# A nanobody against a DUF2769 domain-containing protein from Methanomicrobiales

Target sequence: MDKFTEMREKMDKMPAEEKEQAMIKNRSMCICGECPTYSSCMKEKDELLYCLNGKSVCPAVMKGCICPTCPVTGMMGLGKAYYCARGSEQELRGK

Starting nanobody, numbered sequentially along the chain: QVQLQESGGGLVQAGGSLRLSCAASGTTLSRNIVGWYRQAPGKEREFVATIRRNGITFYADSVKGRFTISRDNAKNTVYLQMNSLKPEDTAVYYCAVADVSPGDDPDGNVYWGQGTQVTVSS

Here is the predicted structure of the unmutated complex.
Amino acid sequence: MDKFTEMREKMDKMPAEEKEQAMIKNRSMCICGECPTYSSCMKEKDELLYCLNGKSVCPAVMKGCICPTCPVTGMMGLGKAYYCARGSEQELRGK
Amino acid sequence: QVQLQESGGGLVQAGGSLRLSCAASGTTLSRNIVGWYRQAPGKEREFVATIRRNGITFYADSVKGRFTISRDNAKNTVYLQMNSLKPEDTAVYYCAVADVSPGDDPDGNVYWGQGTQVTVSS
């Protein structure tokens, strides 16, 4: 079982209060806002954590990806890129 | 061309300390996001620590309180101070820089060093 699956199963078992705190911590660690692909549309909508939440509702133009150095993707064992344009880790694994 | 060179690895007894360095050329580390990663034999590479452009740092739970990432902008170098080392910390340690500048190549924004071996004996 890989690290992403272990972490997702752990989060699925969390009480709602603990899950909310984990997501708040994840947002504080997220570097999407510094990514060259992060647009004004994405910033205005306060979008973060595409790797967990899924692709942006904004049009995404691929201008570079920094996800491999993100604390969130690092802690979750995520190795894919351009989640903001393509979908969450879970969605991409289903494809 | 961006190049990263790690140094400072070696053999150390449990409880000891090491300081890793990541010297960069071809990029300015203070304008980018820099991190340390490690990979033990037979395991996936795991996140250790990162430092953002504004100096905010994050650590993996397994190293928090023992490891400190820092940056010397004048030397264009990032460090990982590793204290209270455990056999479980044995791995090849890599630094990586995420270039936050826009680019045309989707794979061209993250650069990795060659790695430095850290071995912690009991």

All structures and changes in binding described here were computed, not measured.

## Trial 1: asparagine 109 to phenylalanine

Changing asparagine 109 to phenylalanine in CDR3 gave a variant predicted to bind less strongly than the starting sequence. Asn109 had rested on target Gly64 and hydrogen-bonded to the backbone of Cys65. The ring lay against target Lys63 and Gly64 but could not supply that bond. Binder Gly103 also lost its backbone hydrogen bond to target Lys63, suggesting a wider disturbance of the loop. The mutation was dropped.

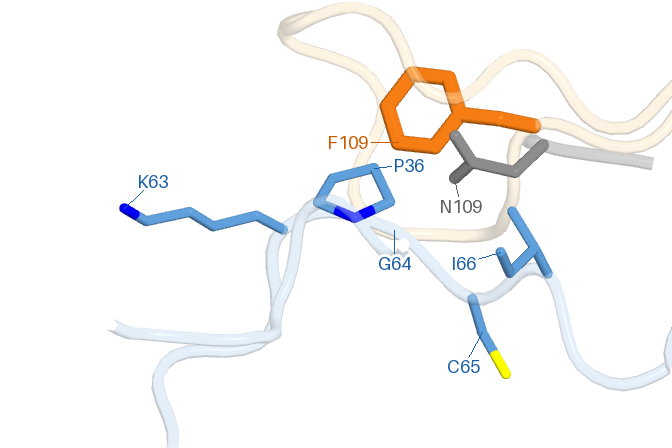
Asparagine 109 to phenylalanine near target Lys63, Gly64 and Cys65, with the old side chain gray, the new one orange and target residues blue. These views use one predicted model apiece and draw its polar contacts as dashes; a bond that most other predictions lack is treated as absent in the text.

## Trial 2: arginine 52 to leucine, alanine 96 to isoleucine

With arginine 52 changed to leucine and alanine 96 to isoleucine, the modelled interaction benefited. In CDR2, Leu52 kept the arginine's contact with target Ile31 but gave up a salt bridge to Glu34 and a hydrogen bond to the Cys30 backbone. In CDR3, Ala96 had only grazed target Thr69, whereas Ile96 packed against both Pro68 and Thr69. Binder Thr50 replaced Tyr37 as a hydrogen-bond partner of the Thr69 backbone.

Fuller nonpolar packing may have outweighed the lost polar bonds, although neither mutation was tested alone. This variant became the parent sequence.

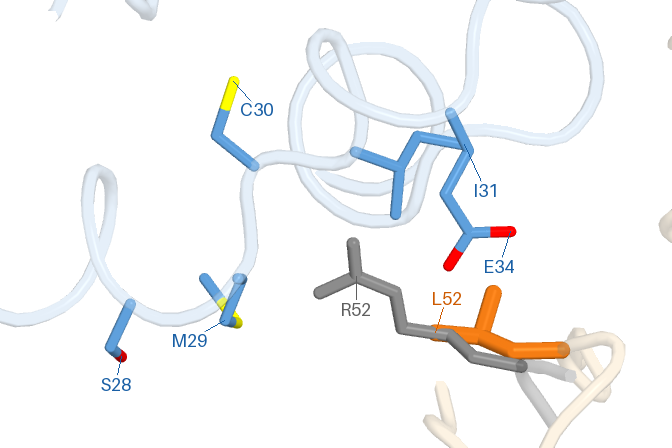
Arginine 52 to leucine, with target Cys30, Ile31 and Glu34.

## Trial 3: isoleucine 33 to valine

Predicted binding was impaired by changing isoleucine 33 to valine in CDR1. Ile33 had leaned on target Thr69. Valine reached both Ile66 and Thr69, but the pose shifted, and binder Pro102 and Asn109 lost their packing on target Pro36 and Gly64. The shorter side chain may have made its new contact at the expense of the fit elsewhere. Ile33 was retained.

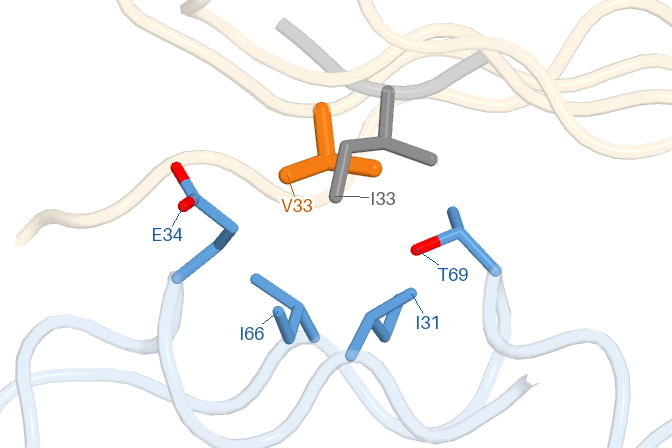
Isoleucine 33 to valine, with target Ile31, Glu34, Ile66 and Thr69.

## Trial 4: alanine 98 to methionine, valine 100 to glycine

Given alanine 98 to methionine and valine 100 to glycine, both in CDR3, computed binding dropped sharply. Ala98 had sat against target Ile66 and Thr69, while Val100 brushed Glu34, Pro36 and Ile66. The variant could not be placed reliably on the target, so its contacts are unknown. A long methionine might have crowded the site, or glycine might have loosened the loop. Both were discarded.

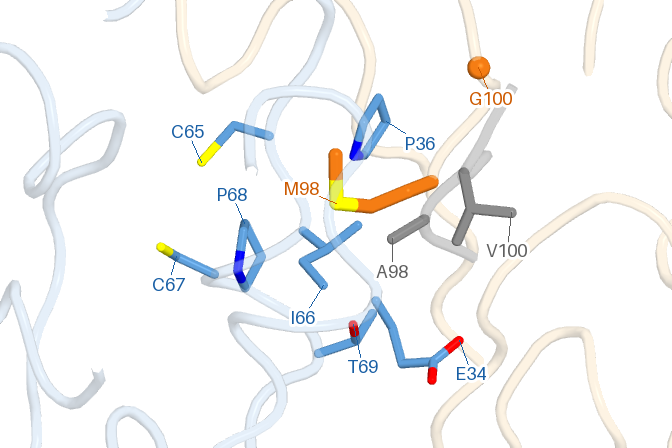
Alanine 98 to methionine and valine 100 to glycine, with target Glu34, Pro36, Ile66 and Thr69.

## Trial 5: alanine 98 to valine, proline 106 to valine

The variant combining alanine 98 to valine with proline 106 to valine seemed, in the model, to bind far less strongly than the parent sequence. Again no dependable pose emerged. In CDR3, Pro106 had touched target Lys63 and hydrogen-bonded through its backbone to Tyr82. Proline restricts the backbone, so its removal may have unsettled the loop, though the change at position 98 could also have contributed. Neither was kept.

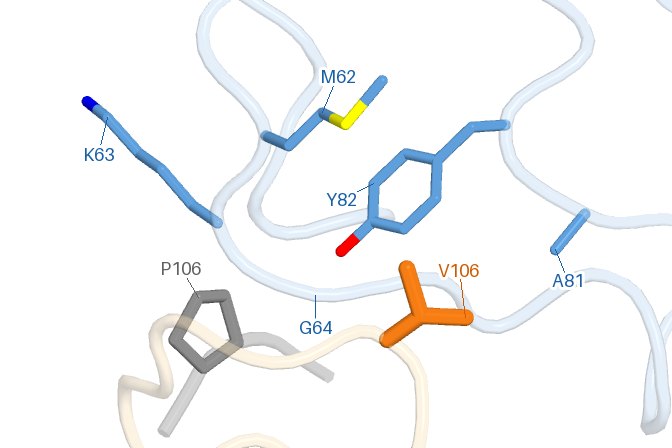
Proline 106 to valine, overlaid on the parent pose, with target Lys63 and Tyr82.

## Trial 6: isoleucine 33 to serine, tyrosine 59 to tryptophan

The predicted interaction suffered when isoleucine 33 became serine and tyrosine 59 became tryptophan. Ser33 made only glancing contact with target Ile66 and Thr69, and binder Ala98 also lost its packing on Thr69. In CDR2, Trp59 skimmed target Met75 just as tyrosine had. Reduced nonpolar bulk at position 33 was thus the likelier cause. The parent sequence stood.

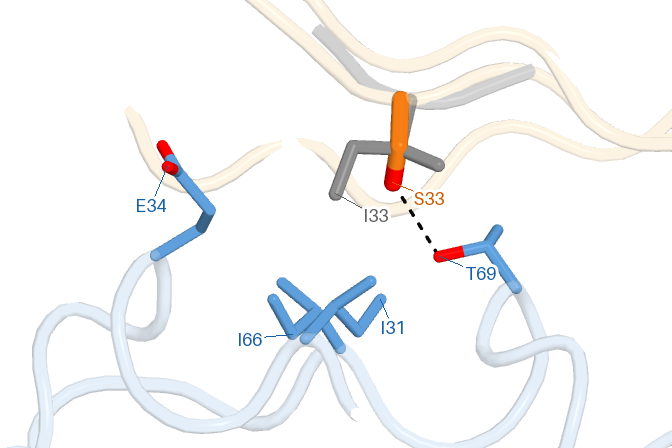
Isoleucine 33 to serine, with target Ile66 and Thr69.

## Trial 7: threonine 50 to tyrosine, asparagine 109 to tryptophan

Under threonine 50 to tyrosine and asparagine 109 to tryptophan, modelled binding was severely impaired, and no trustworthy complex was obtained. Thr50, in CDR2, had packed on target Pro71 and hydrogen-bonded to the Thr69 backbone, while Asn109 bonded to the Cys65 backbone. Bulky aromatics probably could not reproduce these short-range polar contacts. The pair was set aside.

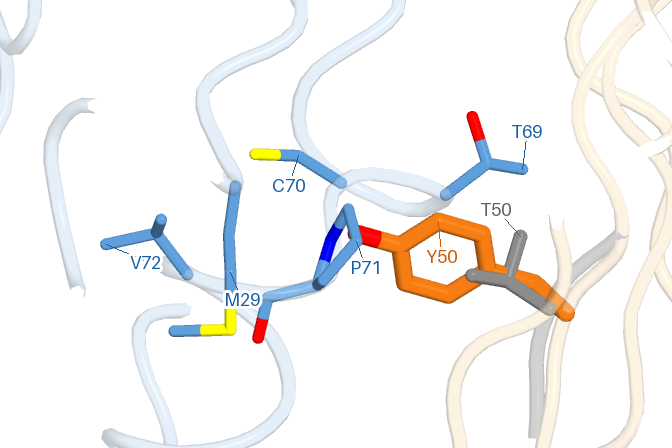
Threonine 50 to tyrosine, overlaid on the parent pose, with target Thr69 and Pro71.

## Trial 8: asparagine 109 to phenylalanine

When asparagine 109 to phenylalanine was tried again, now alongside Leu52 and Ile96, predicted binding fell. The ring once more lay on target Lys63 and Gly64, without the asparagine's hydrogen bond or packing at Cys65. The same result in both backgrounds suggested that this bond was worth more than added nonpolar surface. Asn109 stayed.

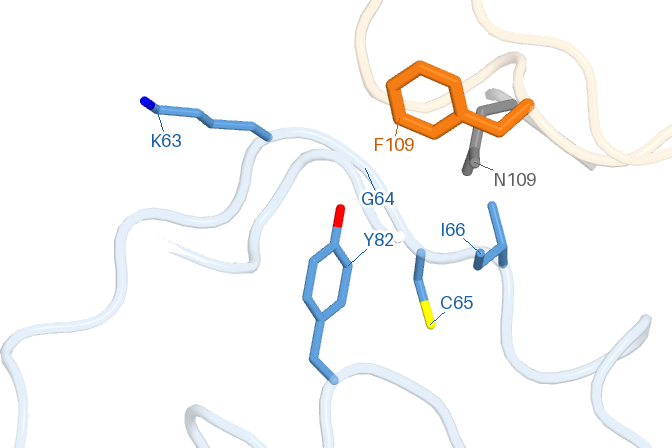
Asparagine 109 to phenylalanine, with target Lys63, Gly64 and Cys65.

## Trial 9: phenylalanine 58 to aspartate, proline 106 to aspartate

Changing phenylalanine 58 to aspartate and proline 106 to aspartate yielded a variant expected to bind much less strongly than the parent sequence. Its position on the target was too uncertain to interpret. Phe58, in CDR2, had covered target Met29 and Pro71, a nonpolar patch poorly suited to a carboxylate. The loss of Pro106, shared with trial 5, offered another possible cause. Neither mutation was carried forward.

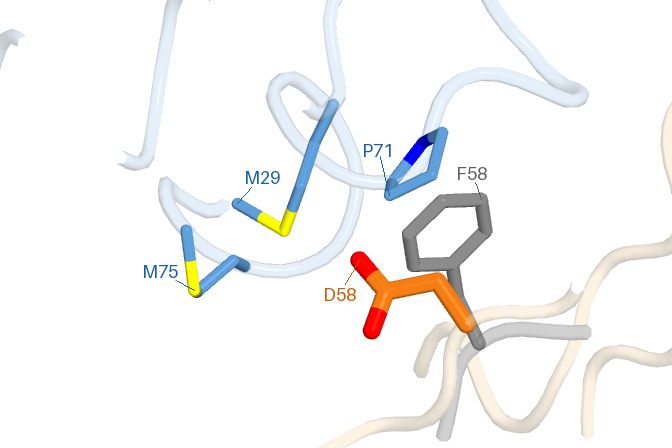
Phenylalanine 58 to aspartate, with target Met29, Pro71 and Met75.

## Trial 10: isoleucine 96 to phenylalanine, proline 102 to valine

With isoleucine 96 changed to phenylalanine and proline 102 to valine, the computed interaction suffered. Phe96 kept target Thr69 but lost Pro68, and Val102, in CDR3, had no lasting contact where proline had met target Pro36. Binder Thr50 also lost its hydrogen bond to the Thr69 backbone. New packing elsewhere, including binder Phe47 on target Pro71, apparently did not compensate. The parent sequence was unchanged.

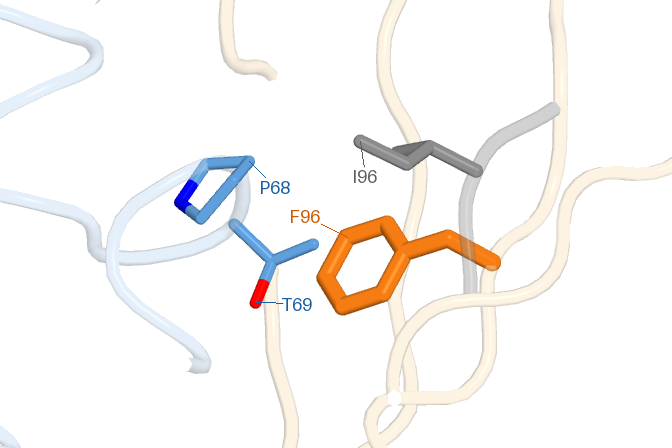
Isoleucine 96 to phenylalanine, with target Pro68 and Thr69.

## Trial 11: valine 100 to lysine

Binding was predicted to be impaired by valine 100 to lysine. Valine had lightly touched target Glu34, Pro36 and Ile66. Lysine only brushed Pro36 and formed no salt bridge with Glu34, while binder Pro102 lost its packing on Pro36. The charge seemingly found no partner to repay the disruption, and Val100 was retained.

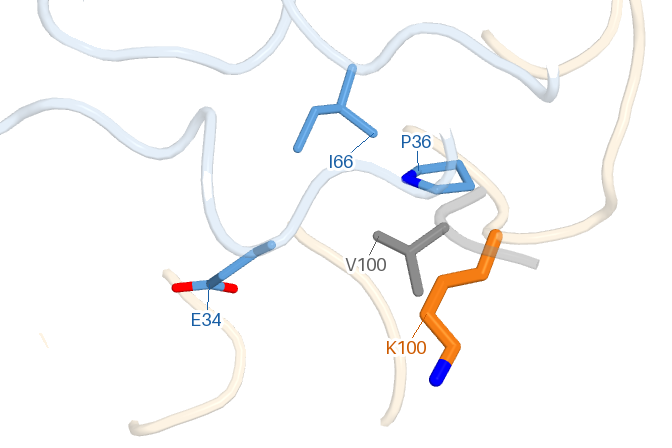
Valine 100 to lysine, with target Glu34, Pro36 and Ile66.

## Trial 12: isoleucine 56 to glutamate

Given isoleucine 56 to glutamate in CDR2, modelled binding rose. Neither side chain touched the target consistently, so direct contacts did not explain the gain. Elsewhere, binder Leu52 reached target Pro71, Pro102 packed on target Lys63, and Gly103 regained its backbone hydrogen bond to Lys63, although binder Val110 left target Pro68. Any effect was presumably indirect. Glu56 joined the parent sequence.

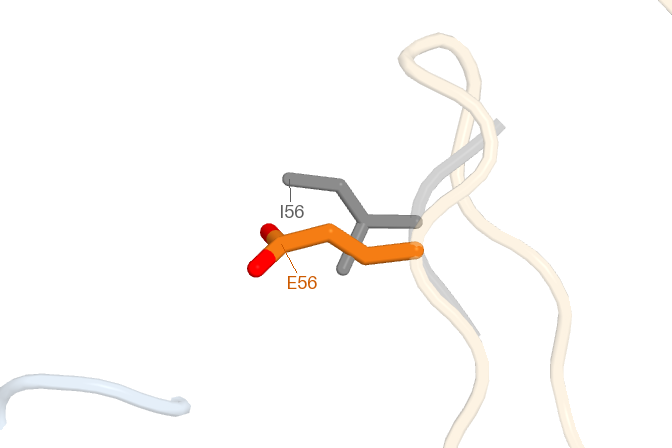
Isoleucine 56 to glutamate, with no target residue near enough to be drawn.

## Trial 13: isoleucine 33 to phenylalanine, alanine 98 to threonine

The variant with isoleucine 33 changed to phenylalanine and alanine 98 to threonine appeared, by prediction, to bind more strongly than the parent sequence. Phe33 kept the isoleucine's contacts with target Ile66 and Thr69 and extended to Ile31 and Glu34, spanning a helix and a loop. Thr98 preserved the alanine's packing on target Ile66 and Thr69, added Pro68, and hydrogen-bonded to Thr69.

The valine of trial 5 was similar in size to threonine but lacked its hydroxyl, so bulk at position 98 was unlikely to explain that earlier loss by itself. Both mutations entered the parent sequence, their separate contributions unresolved.

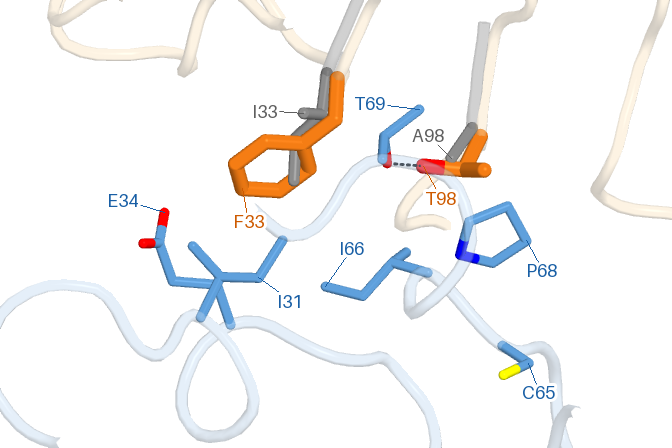
Isoleucine 33 to phenylalanine and alanine 98 to threonine, with target Ile31, Glu34, Ile66, Pro68 and Thr69.

## Trial 14: threonine 50 to leucine, aspartate 107 to serine

After threonine 50 was changed to leucine and aspartate 107 to serine, the predicted interaction suffered greatly. Leu50 packed on target Ile31 and Pro71 but lost the hydrogen bond to the Thr69 backbone. The pose shifted, and binder Phe33 came away from target Ile31 and Thr69. In CDR3, Ser107 gave up only a faint contact with target Tyr82, making position 50 the stronger suspect. Both were rejected.

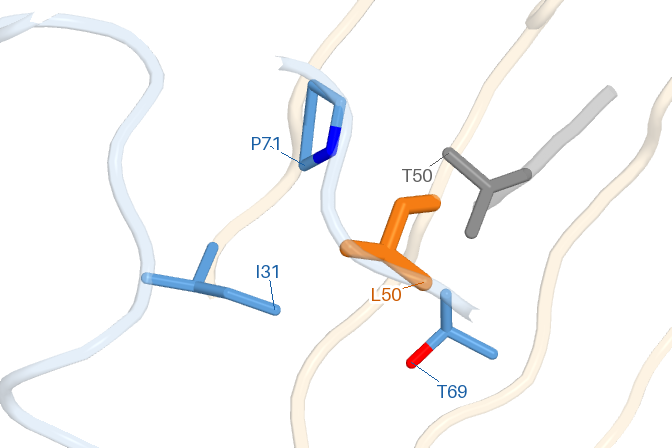
Threonine 50 to leucine, with target Ile31, Thr69 and Pro71.

## Trial 15: threonine 50 to alanine, aspartate 107 to asparagine

Computed binding was impaired under threonine 50 to alanine and aspartate 107 to asparagine. Ala50 scarcely reached target Thr69 and lost both the hydrogen bond and the packing on Pro71. Asn107 grazed target Tyr82 as aspartate had. With smaller and larger replacements all appearing in poorer variants, threonine seemed to offer the appropriate size and polarity. The parent sequence was kept.

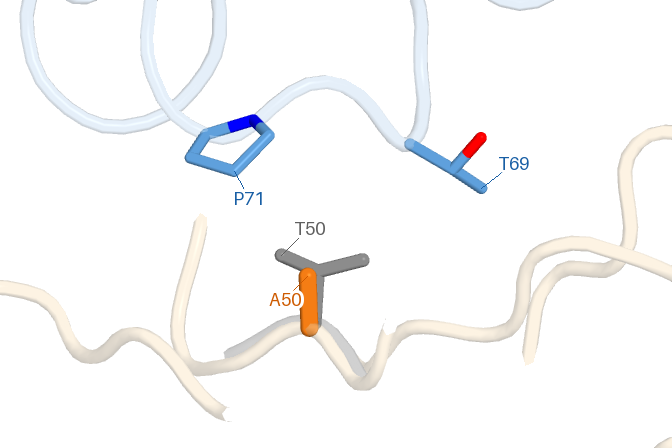
Threonine 50 to alanine, with target Thr69 and Pro71.

## Trial 16: proline 102 to phenylalanine, asparagine 109 to methionine

Given proline 102 to phenylalanine and asparagine 109 to methionine, predicted binding dropped steeply. Pro102 had packed on target Pro36 and Lys63, whereas the new ring only skimmed Lys63. Met109 touched target Pro36, Gly64 and Cys65 but made no hydrogen bond, and binder Gly103 lost its bond to Lys63. CDR3 had probably lost its close fit to the target backbone. Neither mutation was adopted.

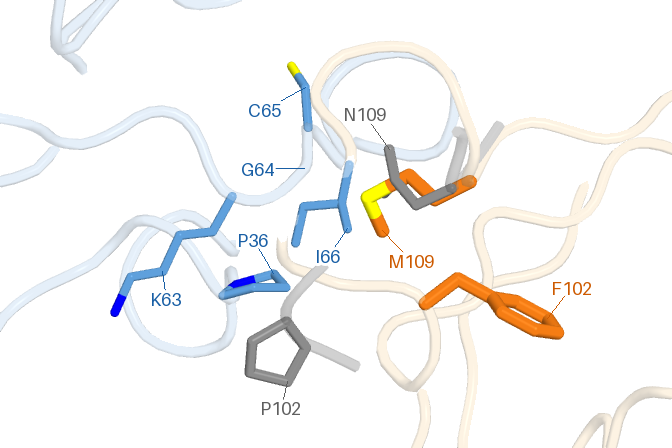
Proline 102 to phenylalanine and asparagine 109 to methionine, with target Pro36, Lys63, Gly64 and Cys65.

## Trial 17: phenylalanine 33 to asparagine, asparagine 109 to tryptophan

With phenylalanine 33 changed to asparagine and asparagine 109 to tryptophan, the variant was predicted to bind less strongly than the parent sequence. Asn33 retained only target Thr69. Trp109 spread over target Gly64, Cys65, Pro68, Ala81 and Tyr82, but lacked the hydrogen bond to Cys65. Its broad contact apparently could not offset the losses, and both mutations were dropped. That Trp109 allowed a pose here hinted that Tyr50 had been the greater obstacle in trial 7.

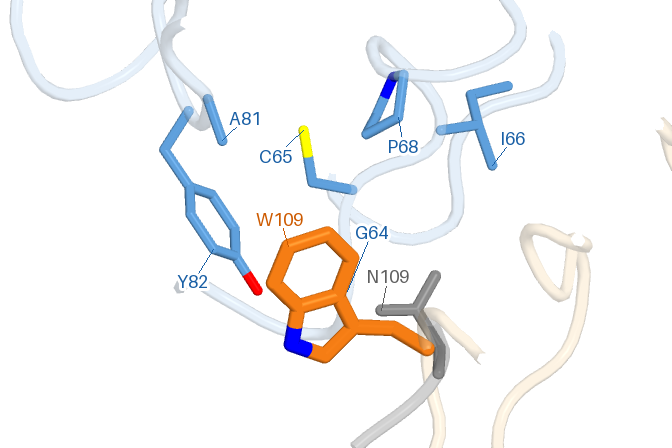
Asparagine 109 to tryptophan, with target Gly64, Cys65, Pro68, Ala81 and Tyr82.

## The resulting design

The best design was that of trial 13, carrying Phe33, Leu52, Glu56, Ile96 and Thr98. It had a confidently modelled interface and was predicted to bind far better than the starting nanobody.

Final sequence: QVQLQESGGGLVQAGGSLRLSCAASGTTLSRNFVGWYRQAPGKEREFVATILRNGETFYADSVKGRFTISRDNAKNTVYLQMNSLKPEDTAVYYCIVTDVSPGDDPDGNVYWGQGTQVTVSS

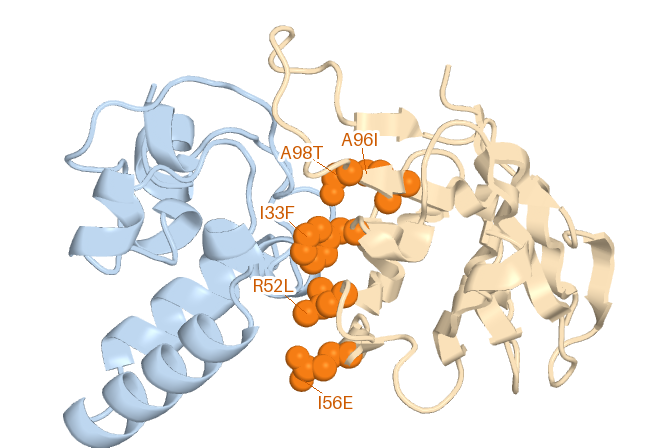
The final complex, with the target pale blue, the binder pale orange and side chains that differ from the start shown as orange spheres.

## What the target wants from a binder

The predictions favored close packing around the target loop bearing Ile66, Pro68 and Thr69. On the binder, this meant a large aromatic at position 33, a branched aliphatic at 96 and a small hydroxyl-bearing residue at 98. Binder Phe47, Leu52 and Phe58 covered the largely nonpolar helical surface of target Met29, Ile31, Pro71, Gly74 and Met75.

They also favored compact polar residues facing the target backbone, with binder Thr50 bonding to Thr69 and Asn109 to Cys65. Binder Pro102 and Pro106 appeared worth keeping for the shape of CDR3, as did glutamate at 56, away from the contact surface. Binder Tyr37 bonded to the target Pro68 backbone, and Arg53 and Asp61 formed salt bridges with target Glu34 and Lys3, but these positions were never varied.

The predictions disfavored shrinking binder residue 33, placing lysine at 100, replacing the CDR3 prolines, and trading the hydrogen bonds at 50 and 109 for hydrophobic bulk. An aspartate at 58 also looked unsuitable, though, like many of these inferences, that rested on a paired mutation.